The starting design is an antibody Fv modelled against a putative pterin-4-alpha-carbinolamine dehydratase from Piscirickettsiaceae. Residues are numbered sequentially along each chain.

Target: MTTEIALKDQSCETIEKGSKAMIIPRIESYLSQMPGWDVPLDYQTLTKTFSFKNYHQTVAFVNAITWVAHKEDHHPEICFGYNECKVILTTHSIKGISQNDFIMAAKIDALLD

Starting design: VH: QVQLVQSGAEVKKPGSSVKVSCKASGGTDNSNLYSWVRQAPGQGLEWMGWILANTDETNYAQKFQGRVIITADESSNTAYMELNSLKSEDTAVYYCAKPNTQYIYEGGHWTYIGIDIWGQGTMVTVSS VL: DIVLTQTPLSLPVSLGDQASISCRSSQSLVRSNGRTYLHWYLQKPGQSPKLLIYKASNRFSGVPDRFSGSGSGTDFTLKISRVEAEDLGVYFCSQQLSYGPLTFGAGTKLELK

Co-folded model of the target and the binder:
């Protein structure tokens, strides 16, 4: 029986020059495992909105994301207000989604568990 | 804002082929997705297919499978739709379209909006 | 393929009337993220289609509040509370699930009696 490493336990890797973006069947396979994450029609970004009781919890979550992003050297766009935080992941060098985006998404989800 | 400019009108004979271009320019959020939709005179909208320019992945409507070829040149921000074995019923306006990828705040959530960037249309007339 | 059935195909009205247009899908348009991927477009003569309502009920920027969308799953409705002259044209519903096709209903022509 073969066991794969969970996304949250993987590490982001340097994207080699000339790499291709993840193809749709693979993106859809990962999305099926990741509730609340969504992609647009062009499959270029991976997004999720997180909700909190108050601004303190929201900002704490934002700070936790930035710690993970620094450690992994892969940085989401983060938009937040009083009680919501939207996280947008993409890999700019390939104008699309990579394994790193899904690794980050899984690690960000894990911050709440 | 991204704008889509299509190649000019064409008159074709039955049995021939047509290749319509769609160039994206301007704006900061140029999606990789190009969709092709046609509209016969007095008729509704009919989706033909799409391409993701960054991966060259395509999806064709079943009706056009085997007759349509959609390609893209990422370096020139241009997509192409080629329709082969033309018949008189292929007379239509052919549109390319892209999603606007801007996020907006709706009902307490950030969300995508659908496809809202359309080319001007290319009239293709098939007659003997 | 997902089939969208619009009714009516022609809707004669007087200015100031309320108008209602139905769109029925052959299968659910709700994605695993709980969101509904049904959109409404208006096409005026000689123009490209323009987005009115996205994800069943959300008005696109600049769309007057006399337009409203409702429904979920397979049954959707577009309503115009008081028809104005600029509302005349052909209305299309469309669906945009995952990497499936972008498909359209046959259209409803809103025209003066």
């Amino acid at each position: 029986m073969t066991t794969e490493i969970a996304l949250k336990d993987q590490s982001c890797e340097t994207i080699e020059k000339g790499s291709k973006a993840m193809i749709i069947p693979r993106i859809e396979s990962y999305l099926s495992q990741m509730p609340g994450w969504d992609v647009p029609l062009d499959y270029q970004t991976l997004t999720k909105t997180f909700s909190f009781k108050n601004y303190h919890q929201t900002v704490a979550f934002v700070n936790a994301i930035t710690w993970v992003a620094h450690k992994e050297d892969h940085h989401p766009e983060i938009c937040f207000g009083y009680n919501e935080c939207k996280v947008i992941l993409t890999t700019h060098s390939i104008k699309g989604i990579s394994q790193n985006d899904f690794i980050m998404a899984a690690k960000i989800d894990a911050l709440l568990d | 804002q991204v704008q889509l400019v299509q190649s000019g009108a064409e008159v074709k004979k039955p049995g021939s082929s047509v290749k319509v271009s769609c160039k994206a320019s301007g704006g900061t959020d140029n999606s990789n997705l190009y969709s092709w939709v046609r509209q016969a005179p007095g008729q509704g909208l009919e989706w033909m297919g799409w391409i993701l320019a960054n991966t060259d992945e395509t999806n064709y409507a079943q009706k056009f499978q085997g007759r349509v070829i959609i390609t893209a040149d990422e370096s020139s921000n241009t997509a192409y739709m080629e329709l082969n074995s033309l018949k008189s019923e292929d007379t239509a306006v052919y549109y390319c379209a892209k999603p606007n990828t801007q996020y907006i705040y709706e009902g307490g959530h950030w969300t995508y909006i659908g496809i809202d960037i359309w080319g001007q249309g290319t009239m293709v007339t098939v007659s003997s | 393929d997902i089939v969208l059935t619009q009714t009516p195909l022609s809707l004669p009205v007087s200015l100031g009337d309320q108008a209602s247009i139905s769109c029925r899908s052959s299968q659910s348009l709700v994605r695993s993220n709980g969101r509904t991927y049904l959109h409404w477009y208006l096409q005026k003569p000689g123009q490209s289609p323009k987005l009115l309502i996205y994800k069943a009920s959300n008005r696109f920027s600049g769309v007057p509040d006399r337009f409203s969308g409702s429904g979920s799953g397979t049954d959707f409705t577009l309503k115009i509370s008081r028809v104005e002259a600029e509302d005349l044209g052909v209305y299309f519903c469309s669906q945009q699930l995952s990497y499936g096709p972008l498909t359209f209903g046959a259209g409803t022509k809103l025209e003066l009696k």

The Fv sits over the target loop running from Asp38 to Gln44. VH CDR-H1 and CDR-H2 cover one side, reaching the target's Ile24 and Lys95, while CDR-H3 extends onto strands bearing its Thr47, Cys79, Glu84 and Lys86. VL meets the target's Glu28, Asp38, Leu41 and Tyr43. Nothing here has been measured: all structures and effects on binding are computed predictions. Each round alters the reference, the best design so far, and is compared with it.

Round 1 combines VH Thr55Gly, Tyr103Gly and Tyr105Gln, and ranks far worse. In the reference, Thr55 rests on target Ala21, Tyr103 lies against target Thr47 and Ile88, and Tyr105 hydrogen-bonds to target Glu84. The variant cannot be placed reliably. Stripping two side chains and a further aromatic ring plausibly leaves too little surface to seat it.

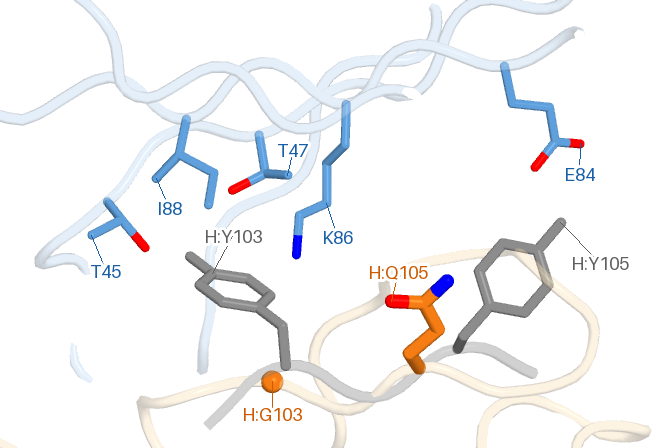
VH Tyr103Gly and Tyr105Gln near target Thr47, Glu84 and Ile88, with old side chains gray, new ones orange and target residues blue. Only one of the repeated predictions is pictured each time, with dashes for its possible hydrogen bonds; the text counts only contacts that most of the models share.

Round 2 brings VH Gly114Asp with VL Arg31Lys and Tyr99Arg, a set predicted to be helpful. Asp114 meets target Leu41, where glycine made no steady contact, and Lys31 preserves the salt bridge to target Asp38. Arg99 gives up the tyrosine's contact with target Ile24 and backbone hydrogen bond to target Tyr43, but pairs with target Glu28. Added packing and charge pairing may outweigh these losses and that of the VH Tyr105 hydrogen bond. All three changes enter the reference.

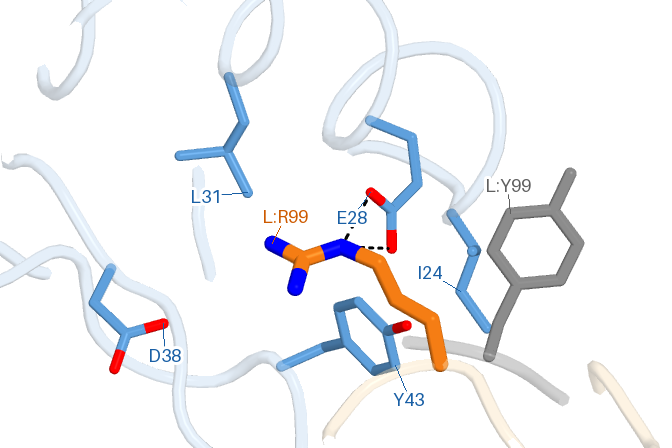
VL Tyr99Arg beside target Ile24, Glu28 and Tyr43.

In round 3, VH Asn32Tyr with VL Val30Leu and Phe60Glu is predicted to be very harmful. Asn32 hydrogen-bonds to target Gln44 and the backbone of target Lys95, whereas tyrosine only leans against them. Neither VL position has a steady target contact, so the lost bonds are the likeliest cause, and a new salt bridge from VH Glu74 to target Lys95 does not rescue the design.

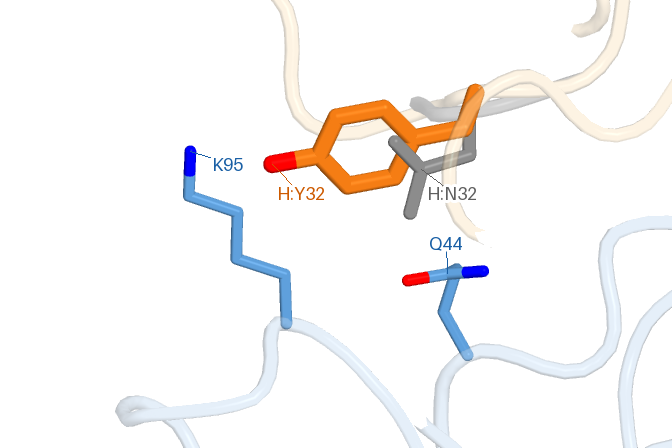
VH Asn32Tyr with target Gln44 and Lys95.

Round 4 pairs VH Glu57His with VH Trp110Phe and ranks much worse. Glu57 lies along target Ile23 and Ile24 and hydrogen-bonds to the Ile24 backbone; histidine retains only the packing on Ile24. Phe110 keeps the tryptophan's contacts with target Cys79 and Lys86, adds target Phe80 and Glu84, and bonds to Glu84 through its backbone. The contacts therefore cast suspicion on position 57.

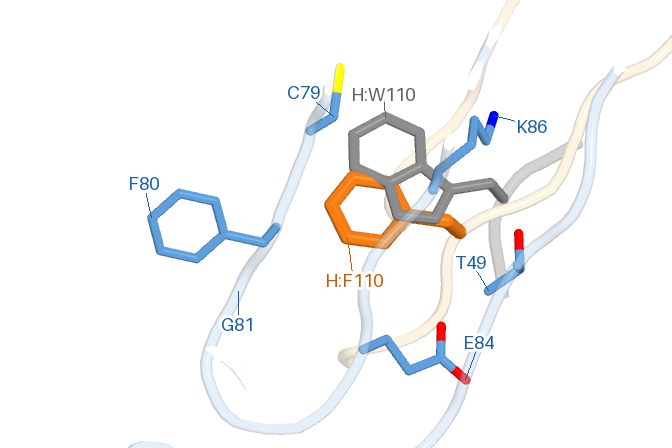
VH Trp110Phe among target Cys79, Phe80, Glu84 and Lys86.

Round 5 joins VH Trp110Phe to VH Pro99Val and VL Gly34Arg, and the design ranks better. Phe110 makes the same broader contacts, which strengthens the case against His57. Val99 only grazes target Leu41 and Asp42, while Arg34 forms a salt bridge to target Glu28 that glycine could not offer. Nearby, VH Thr101 gains a hydrogen bond to target Asp42 as VH Ser31 loses one. The three changes are carried forward, with credit shared.

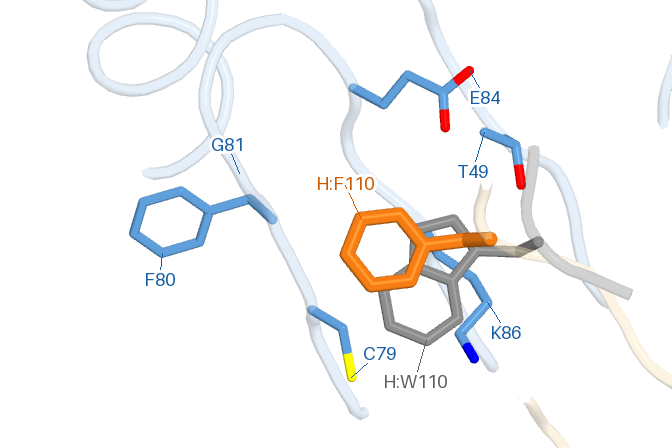
VH Trp110Phe against the target segment from Cys79 to Lys86.

VH Thr101Ile and Asp114Ile with VL Arg35Phe make up round 6, and the predicted harm is large. In the current reference, Thr101 touches target Pro40 and bonds to target Asp42, Asp114 rests on target Leu41, and Arg35 pairs with target Asp38. The replacements make faint contact at most. Hydrophobic side chains cannot reproduce the polar bonds to this acidic loop, and here they supply little packing in exchange.

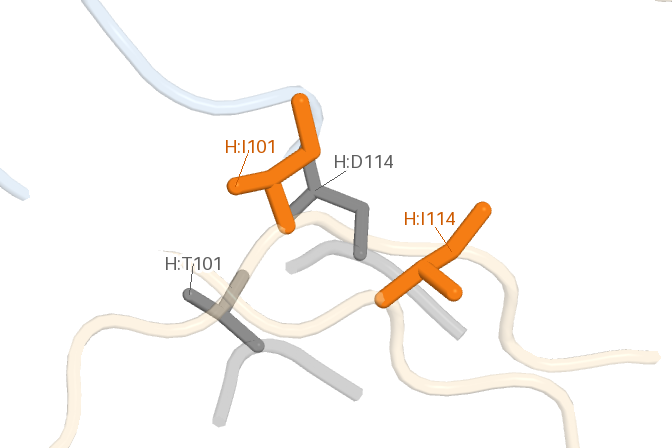
VH Thr101Ile and Asp114Ile, with the old binder superimposed on the new pose and no target residue near enough to draw.

Round 7, comprising VH Leu33Asn, VH Leu52Phe and VL Arg99Asn, ranks far below the reference. Position 33 brushes target Leu41 and Asp42 either way, and Phe52 meets target Ile24 and Tyr43 as leucine did. However, Asn99 scarcely reaches target Ile24, on which Arg99 now packs, and VH Glu57 also loses its packing there. Poorer coverage of this hydrophobic side chain may explain the result.

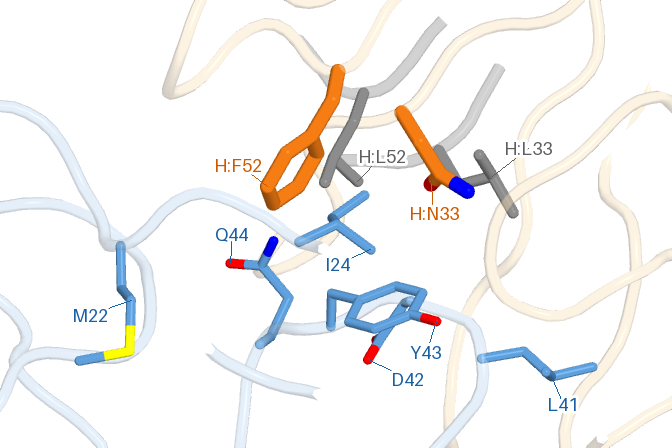
VH Leu52Phe and Leu33Asn near target Ile24, Leu41, Asp42 and Tyr43.

For round 8, VH Ser31Thr and Phe110Leu with VL Arg35Lys are predicted to be harmful. Leu110 still meets target Cys79 and Lys86 but loses target Phe80 and Glu84, including the backbone bond, suggesting that a flat ring suits this surface better. Thr31 loses the serine's contact with target Asp42, and Lys35, despite its charge, does not keep the salt bridge to target Asp38.

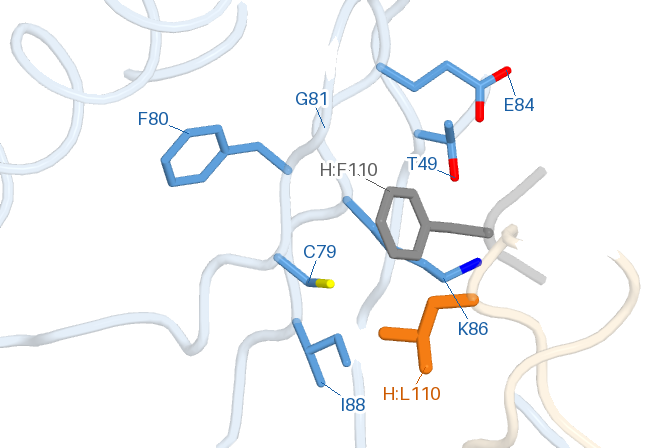
VH Phe110Leu with target Cys79, Phe80, Glu84 and Lys86.

Round 9 introduces VH Ile104Thr, VH Gly108Thr and VL Arg35Leu, which together rank much worse. Position 104 has no steady target contact in either form, and Thr108 meets target Tyr82 where glycine skimmed target Glu84. Leu35 exchanges the salt bridge for packing on target Gly36 and Asp38. Hydrogen bonds from VH Thr101 and VL Ser98 also vanish, so the cost may be spread over several polar contacts.

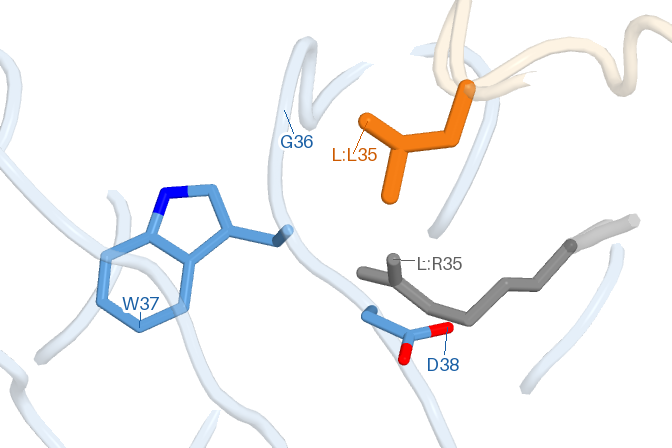
VL Arg35Leu near target Gly36, Trp37 and Asp38, with the old binder superimposed on the new pose.

In round 10, VH Phe110Tyr and Tyr112Arg with VL Arg99Tyr are predicted to be severely harmful. No trustworthy pose emerges. Tyr112 had hydrogen-bonded to target Asp38 while lying against target Pro40 and Thr47, a dual role that arginine may fill poorly. An added hydroxyl could also crowd position 110 against the target's strands. VL Tyr99, present in the starting design, is a less obvious suspect.

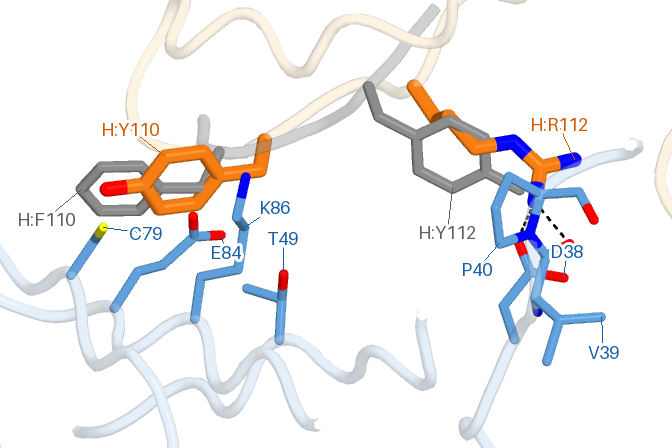
VH Phe110Tyr and Tyr112Arg near target Asp38, Pro40, Cys79 and Lys86.

Round 11 tests VH Asn32Gln and Phe110Met with VL Leu97Val, and ranks worse. Gln32 touches target Gln44 and Lys95 without the asparagine's hydrogen bonds, so amide length seems to matter. Met110, like leucine, retains only target Cys79 and Lys86. Val97 loses a marginal contact with target Leu41.

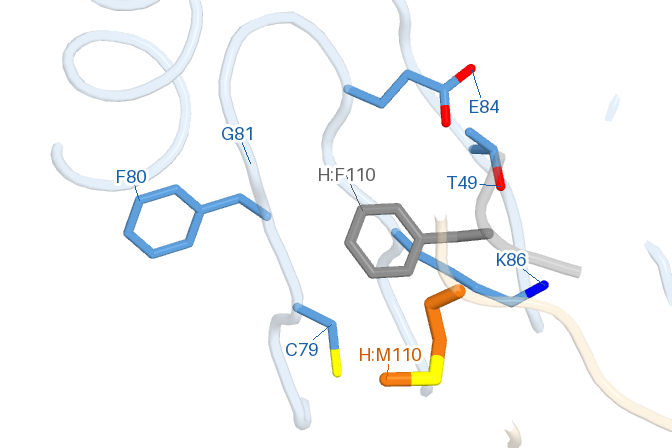
VH Phe110Met beside target Cys79, Phe80, Glu84 and Lys86.

With VH Leu52Gly, Val99His and Tyr112Lys, round 12 ranks far worse and yields no dependable pose. Glycine removes the side chain that covered target Ile24 and Tyr43, histidine adds bulk beside target Leu41, and lysine lacks the ring that lay on target Pro40. Both designs with a positive residue at VH 112 have now lost their pose, though each carries other changes.

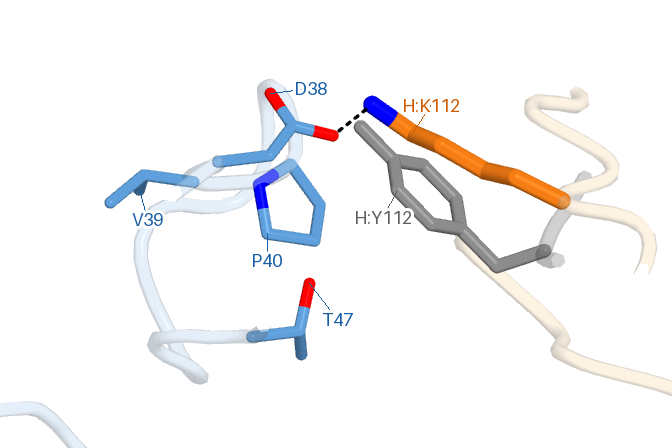
VH Tyr112Lys with target Asp38, Val39, Pro40 and Thr47.

Round 13 combines VH Trp50Tyr and Gly108Ala with VL Leu97Ser, and is predicted to be strongly harmful. Tyr50 hardly reaches target Ile24, which the larger tryptophan covered. Positions 108 and 97 stay at the fringe, but VH Phe110 loses its packing on target Phe80 and Glu84. Replacing the nearby glycine may disturb the shape of CDR-H3.

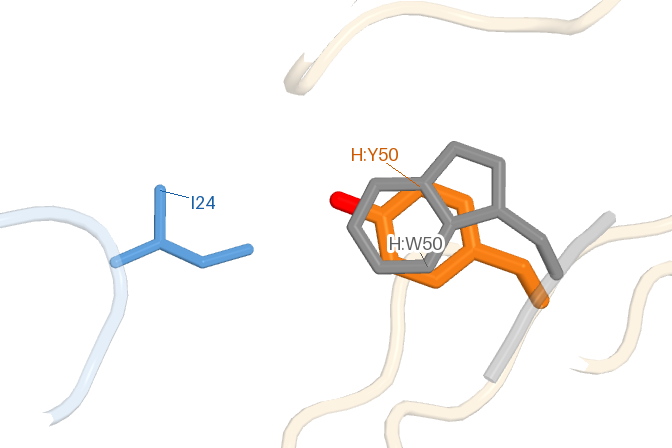
VH Trp50Tyr next to target Ile24.

Round 14 pairs VH Asp116Trp with VL Arg99Pro and ranks better. Trp116 just reaches target Leu41, where aspartate had no steady contact. Pro99 packs against both Ile24 and Glu28 of the target, and its rigid ring may steady CDR-L3. VH Leu33 and Leu52 gain packing on the target's central loop. VL Arg35 loses its salt bridge to target Asp38, so that pair appears dispensable here. Both changes join the reference.

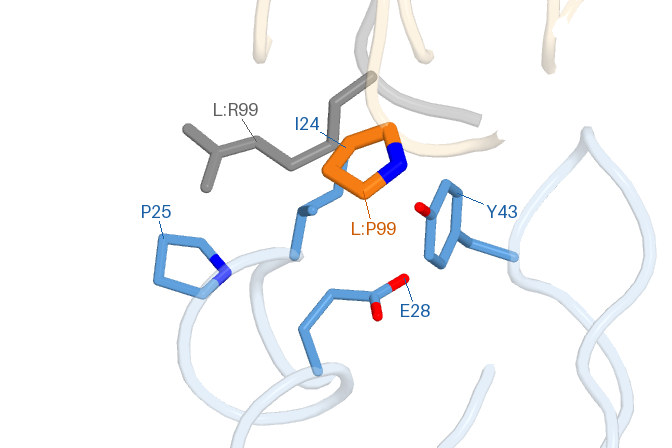
VL Arg99Pro near target Ile24, Pro25, Glu28 and Tyr43.

In round 15, VH Asn32Trp, Glu57Val and Asp114Trp are predicted to be highly harmful, leaving no reliable pose. The original residues hydrogen-bond to the target backbone at Lys95, Ile24 and Leu41, respectively. The replacements probably cannot reproduce those bonds, and two tryptophans may be too bulky to fit.

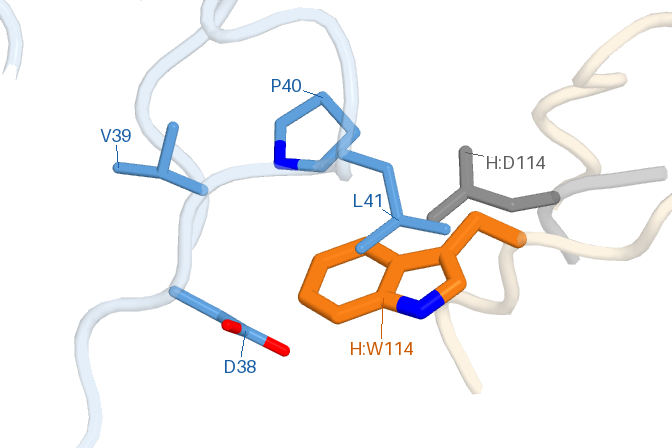
VH Asp114Trp near target Asp38, Val39, Pro40 and Leu41.

The best design overall is that of round 14, which ranks far better than the start and has a confidently predicted interface. It carries VH Pro99Val, Trp110Phe, Gly114Asp and Asp116Trp, and VL Arg31Lys, Gly34Arg and Tyr99Pro.

Final design: VH: QVQLVQSGAEVKKPGSSVKVSCKASGGTDNSNLYSWVRQAPGQGLEWMGWILANTDETNYAQKFQGRVIITADESSNTAYMELNSLKSEDTAVYYCAKVNTQYIYEGGHFTYIDIWIWGQGTMVTVSS VL: DIVLTQTPLSLPVSLGDQASISCRSSQSLVKSNRRTYLHWYLQKPGQSPKLLIYKASNRFSGVPDRFSGSGSGTDFTLKISRVEAEDLGVYFCSQQLSPGPLTFGAGTKLELK

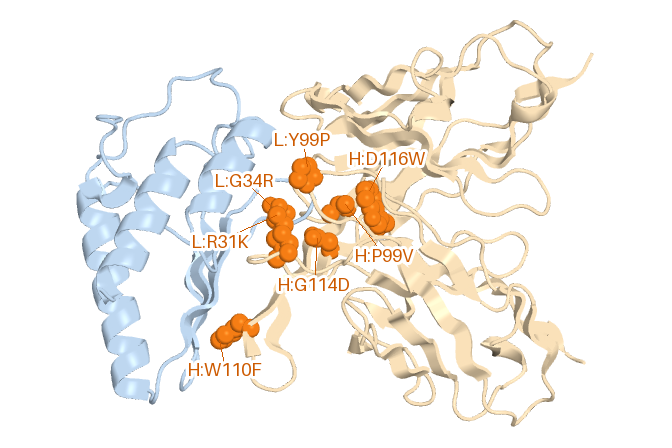
The final complex, with the target pale blue, the binder pale orange and side chains that differ from the start shown as orange spheres.

Because changes came in groups, the preferences at single positions remain inferences. The predictions favor close nonpolar cover of target Ile24 by VH Trp50, VH Leu52 and VL Pro99, and packing around target Pro40 and Leu41. On the target's strands they favor aromatic rings: VH Tyr103 at Thr47 and Ile88, and VH Phe110 across Cys79, Phe80, Glu84 and Lys86, with VH Tyr112 linking this surface to target Asp38. They also favor polar residues that reach the target backbone, namely VH Asn32, Glu57 and Asp114, and a positive side chain, VL Arg34, between target Glu28 and Asp38. They weigh against enlarging those polar residues or making them hydrophobic, shrinking the side chains over target Ile24, replacing VH Gly108, and trading the CDR-H3 rings for glycine, aliphatic or positive residues.